# Side-chain variants of a minibinder against a putative IMP dehydrogenase related protein

The target is a putative inosine-5'-monophosphate dehydrogenase related protein from Pseudomonadota, or possibly one domain of it. The binding site follows its C-terminal helical stretch and extends to a neighbouring helix and loop.

Target sequence: MPQRTIRDVIRDQHILTTSEESTVRQAVRRMADTRVGAIMVIRGGLLVGIFTERDALNRVLAPGLDPDTTPITLVMTPEPRTVSPERPLGYALHLMHTGGFRHLPVVDNGRPVGMVSVRDALGSELSQFERELDDFEHIATSL

Starting binder, 89 residues: SLADRIARALARAVIANIERLMQLVSYVIPLYGGEKADRVRHERRRLARVRGRLQARLDARDIPVSTAAAKGEIADTLDIRANLQDILQ

The two are predicted to dock like this:
Amino acid sequence: MPQRTIRDVIRDQHILTTSEESTVRQAVRRMADTRVGAIMVIRGGLLVGIFTERDALNRVLAPGLDPDTTPITLVMTPEPRTVSPERPLGYALHLMHTGGFRHLPVVDNGRPVGMVSVRDALGSELSQFERELDDFEHIATSL
Amino acid sequence: SLADRIARALARAVIANIERLMQLVSYVIPLYGGEKADRVRHERRRLARVRGRLQARLDARDIPVSTAAAKGEIADTLDIRANLQDILQ
């Protein structure tokens, strides 16, 4: 059965990005303000990396690096796995499952157009299931 | 009878819905870990029980499938969905 596309999930999303010249402080402040667990790093409009809350813990706080002076590029994951907005949402879930990550950048010709989280993907799938079950309940009531 | 044939088709459709949902939650359990994963596994076990009851009714060829029983299983499945939605929040 066709699933909602990734484009449908990210349609009203504001892209959370930061320059490759950014410090960790600038990145984490934006992540905290938007309550998002990951931020995309860009260079000239193109995606070059991803930085997550887990990276902040493991690569910045635990080693004792100073977020005010640490460049984001030192601690980000470069060249992360990405998806096209035209792919089904279930495909994004599969990639995150097999890759063991919770956030997946959505790109179009290398340009970030959104990000899918496990939470967003699950919420969208559960809403679709609710609609299907409501249809089934209506049929059952008509019997 | 027509009513029995419709009720059986409905039961099969609900089972298919449950199987897709069980597959979905199995994908996400390792991503959550900890207590959230335990809560999701609990709801997955509930789904398996609903599926099992519906399948048993389909397997009982000499007993008509009750629309009341089908409605009860749909209600349980909607409750499970609501619980899964709450876990996501």

The binder's first and third helices lie along target residues Val118 to Leu143, a surface that mixes hydrophobic and acidic side chains. The end of the first helix also reaches target Leu93 and His97. All structures and outcomes here are computed predictions, untested by experiment. Each design is made from, and ranked against, the best design so far, called the reference.

## Arg20Asn

Arg20, in the binder's first helix, rests against target Phe129 and forms a salt bridge with Glu132. The Arg20Asn variant is predicted to bind about as well as the starting design, which remains the reference. Asparagine touches target Met1 and Phe129 but cannot form the salt bridge, suggesting that this ion pair contributes little.

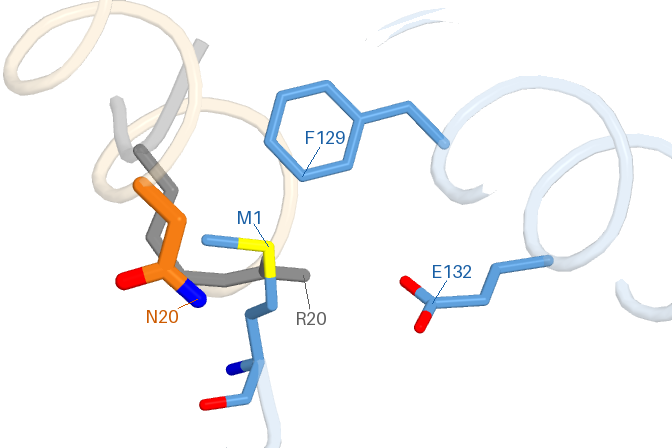
Arg20Asn, with the old side chain in gray, the new one in orange, and target Met1, Phe129 and Glu132 in blue. Only one of the repeated predictions is pictured each time, with dashes for its possible hydrogen bonds; the text counts only contacts that most of the models share.

## Asn17Arg

One turn earlier, binder Asn17 hydrogen-bonds to target Glu132 and touches Leu133. For Asn17Arg, the computed binding verdict is favorable, and the change is carried forward. Arginine takes over the salt bridge to target Glu132 from binder Arg20 and contacts target Met1, Phe129 and Phe136. It probably suits this spot because its long aliphatic stem can lie against aromatic rings while its charged tip meets the acid.

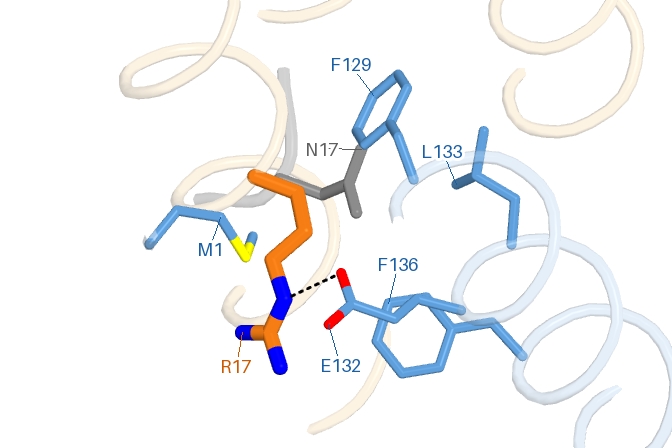
Asn17Arg beside target Phe129, Glu132, Leu133 and Phe136.

## Ile74Leu

Ile74, in the binder's third helix, sits against target Leu133, Phe136 and Glu137. With Ile74Leu in place, the binder is predicted to underperform the reference, so isoleucine stays. Leucine reaches the same residues, although binder Leu78 loses contact with target Glu130. The different branching may alter how the helix seats, but the contacts offer no firm explanation.

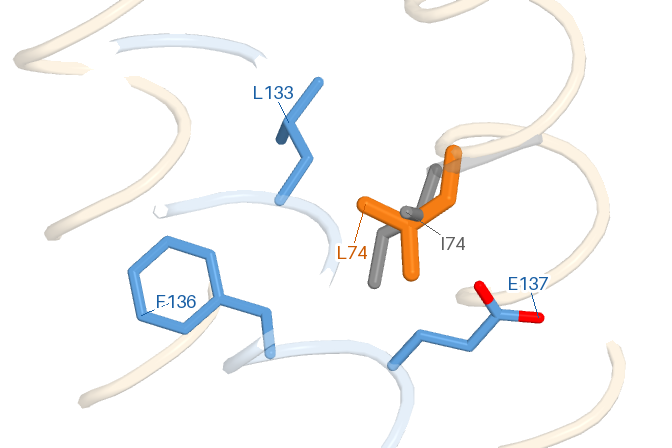
Ile74Leu with target Leu133, Phe136 and Glu137.

## Arg81Ile

Further along that helix, binder Arg81 contacts target Leu126, Phe129 and Glu130, forming a salt bridge with the last. The Arg81Ile variant is predicted to bind the target better and becomes the reference. Isoleucine keeps these neighbours without the ion pair. Elsewhere, binder Gln85 gains a hydrogen bond to target Glu130, and binder Ile18 reaches target Phe129. A compact nonpolar side chain likely fits this leucine and phenylalanine surface better than a flexible, charged one.

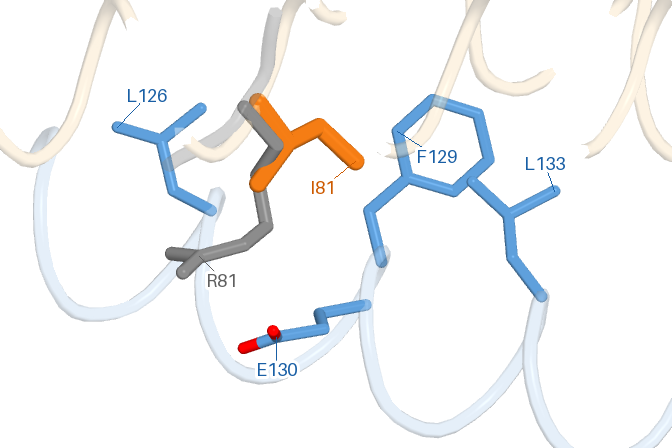
Arg81Ile among target Leu126, Phe129, Glu130 and Leu133.

## Arg20Glu

Binder Arg20 now touches only target Gln3. For the charge reversal Arg20Glu, the predicted verdict is neutral, and the reference stands. Glutamate merely grazes target Met1. Since positive, neutral and negative side chains fare alike, position 20 appears peripheral to the interface.

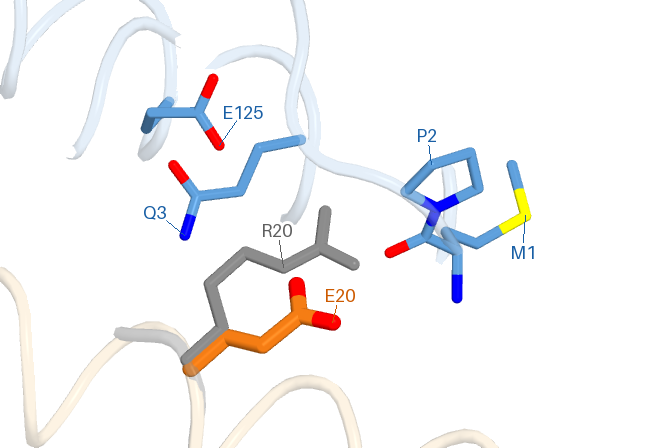
Arg20Glu near target Met1, Pro2, Gln3 and Glu125.

## Tyr27Trp

Tyr27, late in the binder's first helix, lies against target Leu93, His94 and His97, with a backbone hydrogen bond to His97. With Tyr27Trp in place, the binder is predicted to outperform the reference, and the change is kept. Tryptophan retains the same partners and bond. Nearby, binder Tyr32 gains contact with target Val118, while binder Pro30 leaves target His97. The broader indole ring may simply cover the same patch more fully.

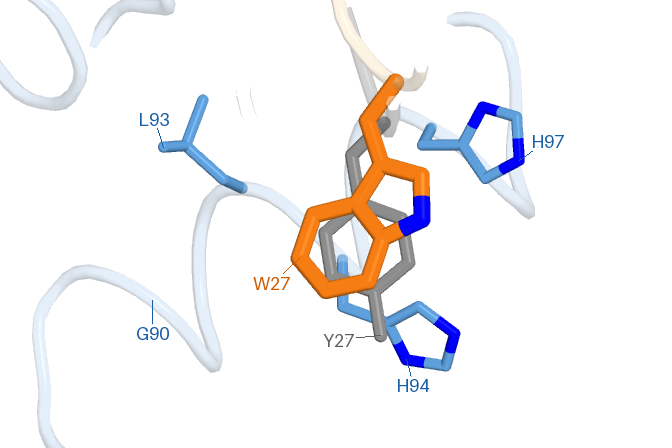
Tyr27Trp facing target Gly90, Leu93, His94 and His97.

## Leu31Phe

At the end of the first helix, binder Leu31 touches target Met96 and Gly100 and makes a backbone hydrogen bond to Arg102. The Leu31Phe variant is expected to bind about as well as the reference and is not adopted. The ring adds contacts with target His97, Phe101, Arg102 and Val118, while contacts elsewhere along the helix are both gained and lost. Phenylalanine seems an acceptable hydrophobic substitute, though touching more residues brings no net benefit.

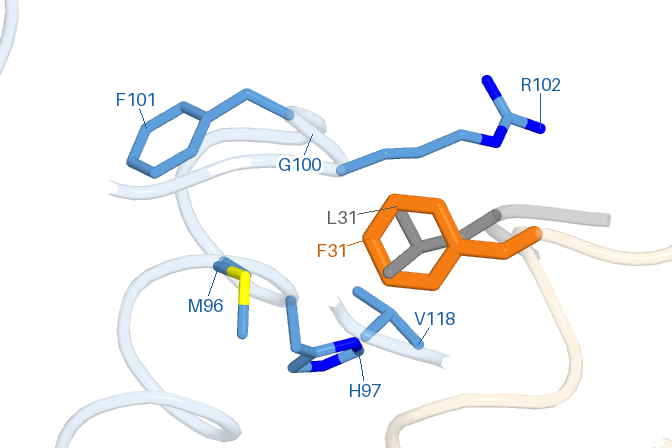
Leu31Phe with target Met96, His97, Gly100, Phe101, Arg102 and Val118.

## Leu31Tyr

Leu31Tyr puts a hydroxyl-bearing ring where leucine meets target Met96 and Gly100. The modelled binding verdict is unfavorable, and leucine remains. Tyrosine hydrogen-bonds to the backbone of target Met96 and Phe101 and touches Val118, which binder Tyr32 no longer reaches. The comparison with phenylalanine points to the hydroxyl, whose new bonds may not repay the cost of removing it from water and fitting it in.

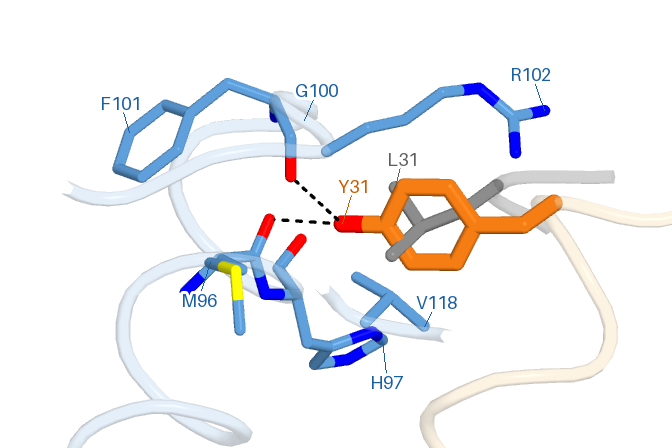
Leu31Tyr beside target Met96, Phe101, Arg102 and Val118.

## Ile81Leu

Binder Ile81 contacts target Leu126, Phe129 and Glu130. With Ile81Leu in place, the binder matches the reference in predicted binding, and isoleucine is retained. Leucine loses the contact with target Leu126, while binder Gln85 gains a hydrogen bond to target Ser127. Nonpolar character appears to matter more here than exact branching.

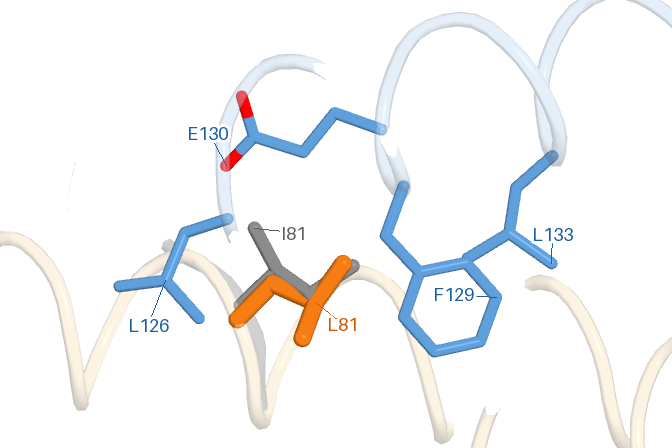
Ile81Leu with target Leu126, Phe129, Glu130 and Leu133.

## Trp27Asp

Binder Trp27 covers target Leu93, His94 and His97. The Trp27Asp variant is predicted to bind far worse and is set aside. Aspartate keeps the contact and backbone hydrogen bond with target His97 but reaches neither Leu93 nor His94, and binder Val28 loses target Leu122. Because the backbone bond survives, the value of this position probably lies in its broad aromatic surface.

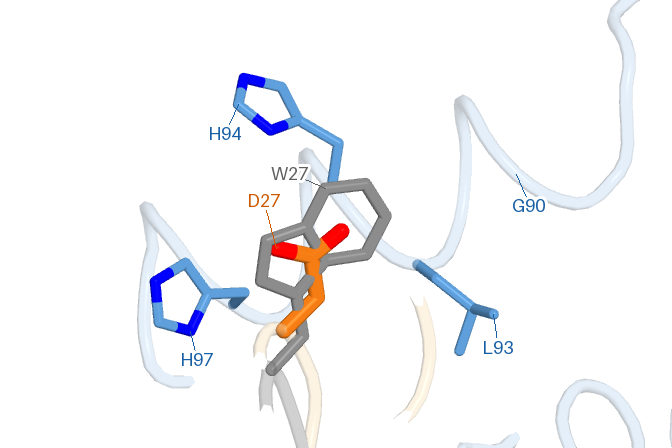
Trp27Asp opposite target Gly90, Leu93, His94 and His97.

## Val40Phe

Val40, in the binder's second helix, has no consistent contact with the target. For Val40Phe, the predicted verdict is favorable, and this design becomes the reference. Phenylalanine only brushes target Leu122, but binder Leu24 now meets that residue, and binder Tyr32 meets target Arg102. The benefit may be indirect, with the larger side chain supporting the binder residues that face the target.

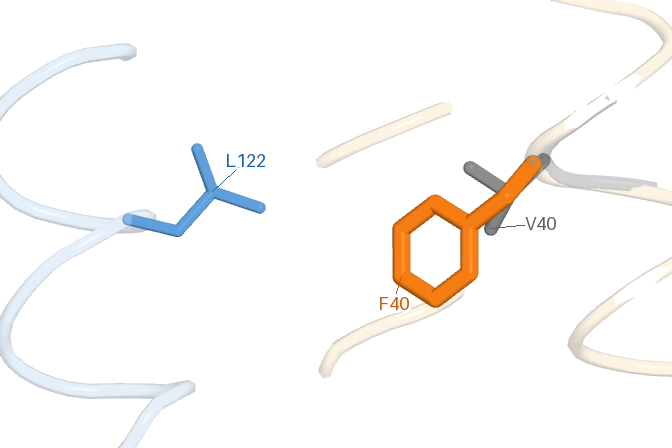
Val40Phe near target Leu122.

## Leu84Asn

Leu84, in the binder's third helix, rests on target Leu126. With Leu84Asn in place, the binder is predicted to fall far below the reference, and the change is dropped. Asparagine makes no lasting target contact. The effects spread along the helix: binder Thr67 loses target Leu143, and binder Ile74 trades target Phe136 and Glu137 for Phe129. This suggests that the leucine pairing helps hold the whole helix in position.

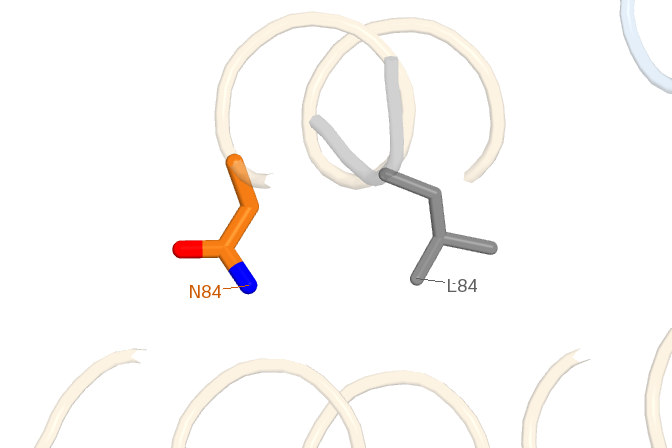
Leu84Asn, with the old binder superimposed on the new pose and no target residue near enough to draw.

## Leu84Gly

Leu84Gly removes altogether the side chain that meets target Leu126. This variant is predicted to bind far worse, leaving the reference unchanged. Glycine has no stable target contact, and although contacts form elsewhere, binder Thr67 and Ile74 again lose target Leu143 and Phe136, respectively. Loss of a hydrophobic anchor would explain both changes at position 84, and the lower helix propensity of glycine and asparagine may contribute.

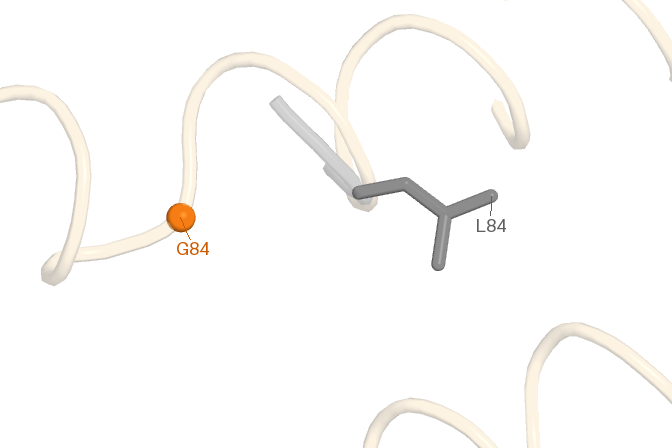
Leu84Gly, with the old binder overlaid on the new pose and no target residue within drawing range.

## Ile81Val

Ile81Val shortens the binder side chain lying against target Leu126, Phe129 and Glu130. The computed verdict is neutral, so isoleucine stays. Valine keeps target Leu126 and Phe129, while target Glu130 accepts a hydrogen bond from binder Gln85. The similar results for valine, leucine and isoleucine suggest a hydrophobic site with some latitude in size.

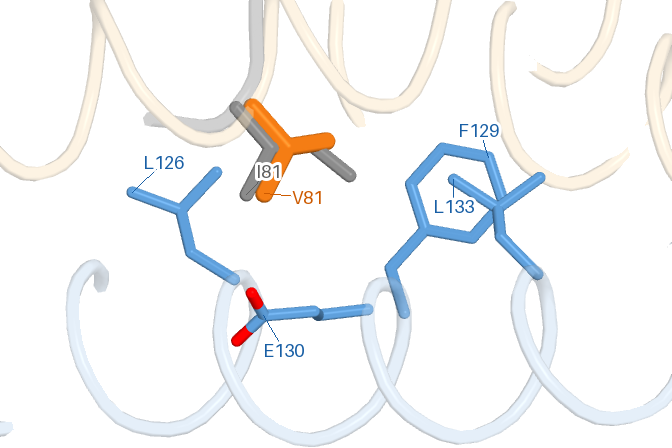
Ile81Val beside target Leu126, Phe129, Glu130 and Leu133.

## Leu31Gln

In the present reference, binder Leu31 touches target Met96, Gly100 and Phe101 and keeps its backbone bond to Arg102. With Leu31Gln in place, the binder is expected to underperform the reference, and the change is not kept. Glutamine preserves that bond, touches target Val118 and hydrogen-bonds to the backbone of Met96 and Phe101. As with tyrosine, polar bonds seem a poor exchange for leucine's nonpolar fit.

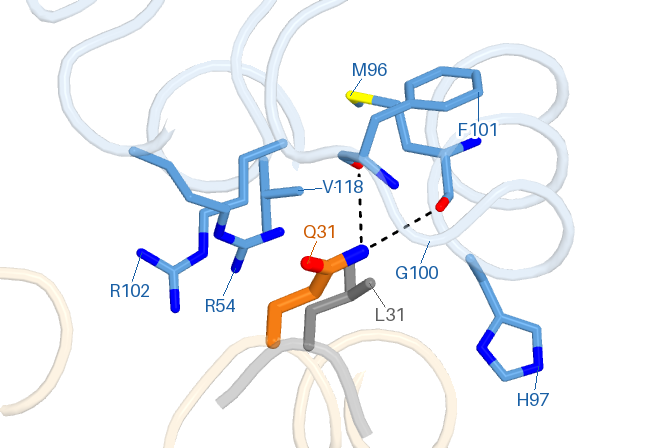
Leu31Gln among target Met96, Gly100, Phe101, Arg102 and Val118.

## Leu31Gly

Leu31Gly deletes the side chain that contacts target Met96, Gly100 and Phe101. The variant is predicted to bind far worse and is discarded. Glycine makes only a glancing contact with target Arg102. Binder Trp27 loses its backbone bond to target His97, and binder Tyr32 loses target Arg102 and Val118. Leucine therefore appears to secure its neighbours as well as making its own contacts.

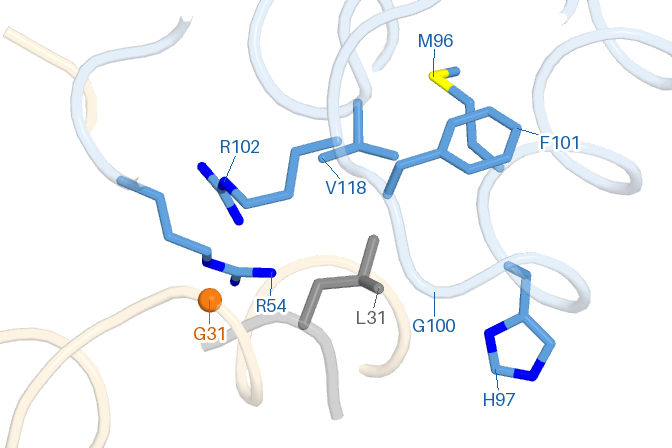
Leu31Gly with target Met96, His97, Gly100, Phe101 and Arg102.

## Leu31Lys

Leu31Lys introduces a positive charge where leucine meets target Met96, Gly100 and Phe101. The predicted binding verdict is strongly unfavorable, and the reference holds. Lysine has the same partners as glutamine, including hydrogen bonds to the backbone of target Met96 and Phe101. Its larger penalty may reflect the cost of partly burying a charge, especially near target Arg102.

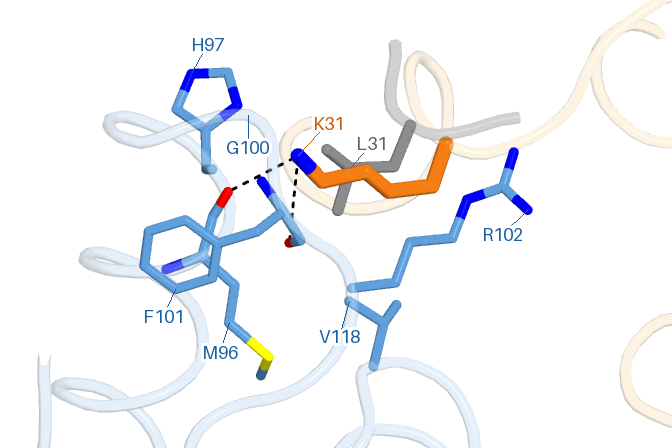
Leu31Lys beside target Met96, Phe101, Arg102 and Val118.

## Leu31Trp

Leu31Trp places the largest aromatic side chain at leucine's contact with target Met96, Gly100 and Phe101. With this change, the binder is predicted to underperform the reference by a wide margin, so leucine is kept. Tryptophan reaches target Arg54 and Val118 but loses Met96. Binder Trp27 loses its backbone bond to target His97, and binder Lys36 comes close to the similarly charged target Arg119. The indole is probably too bulky to fit without disturbing its surroundings.

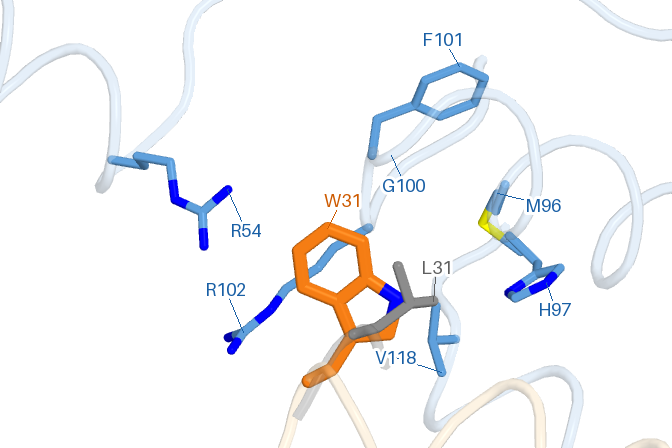
Leu31Trp among target Arg54, Met96, Gly100, Phe101, Arg102 and Val118.

## Gln89Thr

Gln89, the binder's C-terminal residue, lies just beyond the third helix and only skims target Arg119. The Gln89Thr variant is predicted to bind about as well as the reference and is not carried forward. Threonine makes the same marginal contact, consistent with a terminus that contributes little.

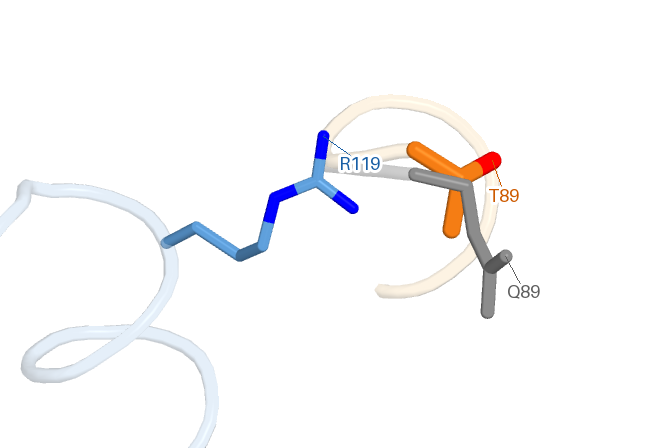
Gln89Thr near target Arg119.

## Asn17Arg/Tyr27Trp/Val40Phe/Arg81Ile

The best design of the series is Asn17Arg/Tyr27Trp/Val40Phe/Arg81Ile. It ranks far above the starting design in predicted binding, and its interface is modelled with confidence.

Final sequence: SLADRIARALARAVIARIERLMQLVSWVIPLYGGEKADRFRHERRRLARVRGRLQARLDARDIPVSTAAAKGEIADTLDIIANLQDILQ

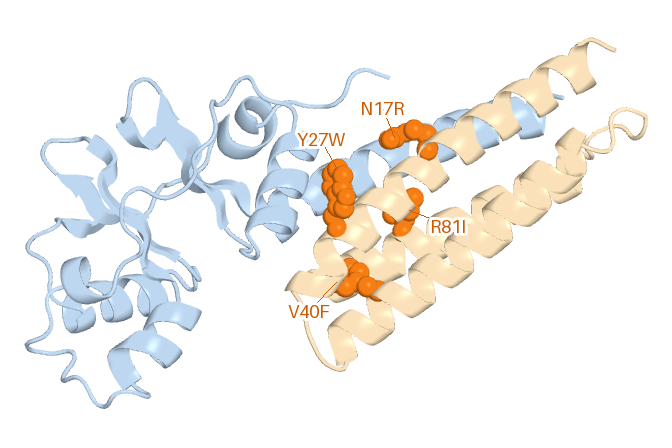
The whole final complex, with the target in pale blue, the binder in pale orange and the side chains that differ from the start as orange spheres.

The predictions favor a binder that presents a largely hydrophobic face to target Leu122, Leu126, Phe129, Leu133 and Phe136. On the binder's third helix, this means isoleucine in preference to leucine at 74, a branched aliphatic residue in preference to arginine at 81, and leucine at 84. On the first helix, they favor arginine at 17, which in the final design pairs with target Glu125 and Glu132, and tryptophan at 27, against target Leu93, His94 and His97. Binder position 31 calls for a moderately sized hydrophobic side chain, leucine or phenylalanine, beside the target's Gly100 to Arg102 loop. Phenylalanine is favored at binder position 40 despite little direct contact, whereas positions 20 and 89 tolerate the changes tried.

The predictions weigh against aspartate at 27, against asparagine or glycine at 84, and against a polar, charged, oversized or absent side chain at 31. At positions 31 and 81, they favor a well-fitting nonpolar residue even over one that offers extra hydrogen bonds or a salt bridge.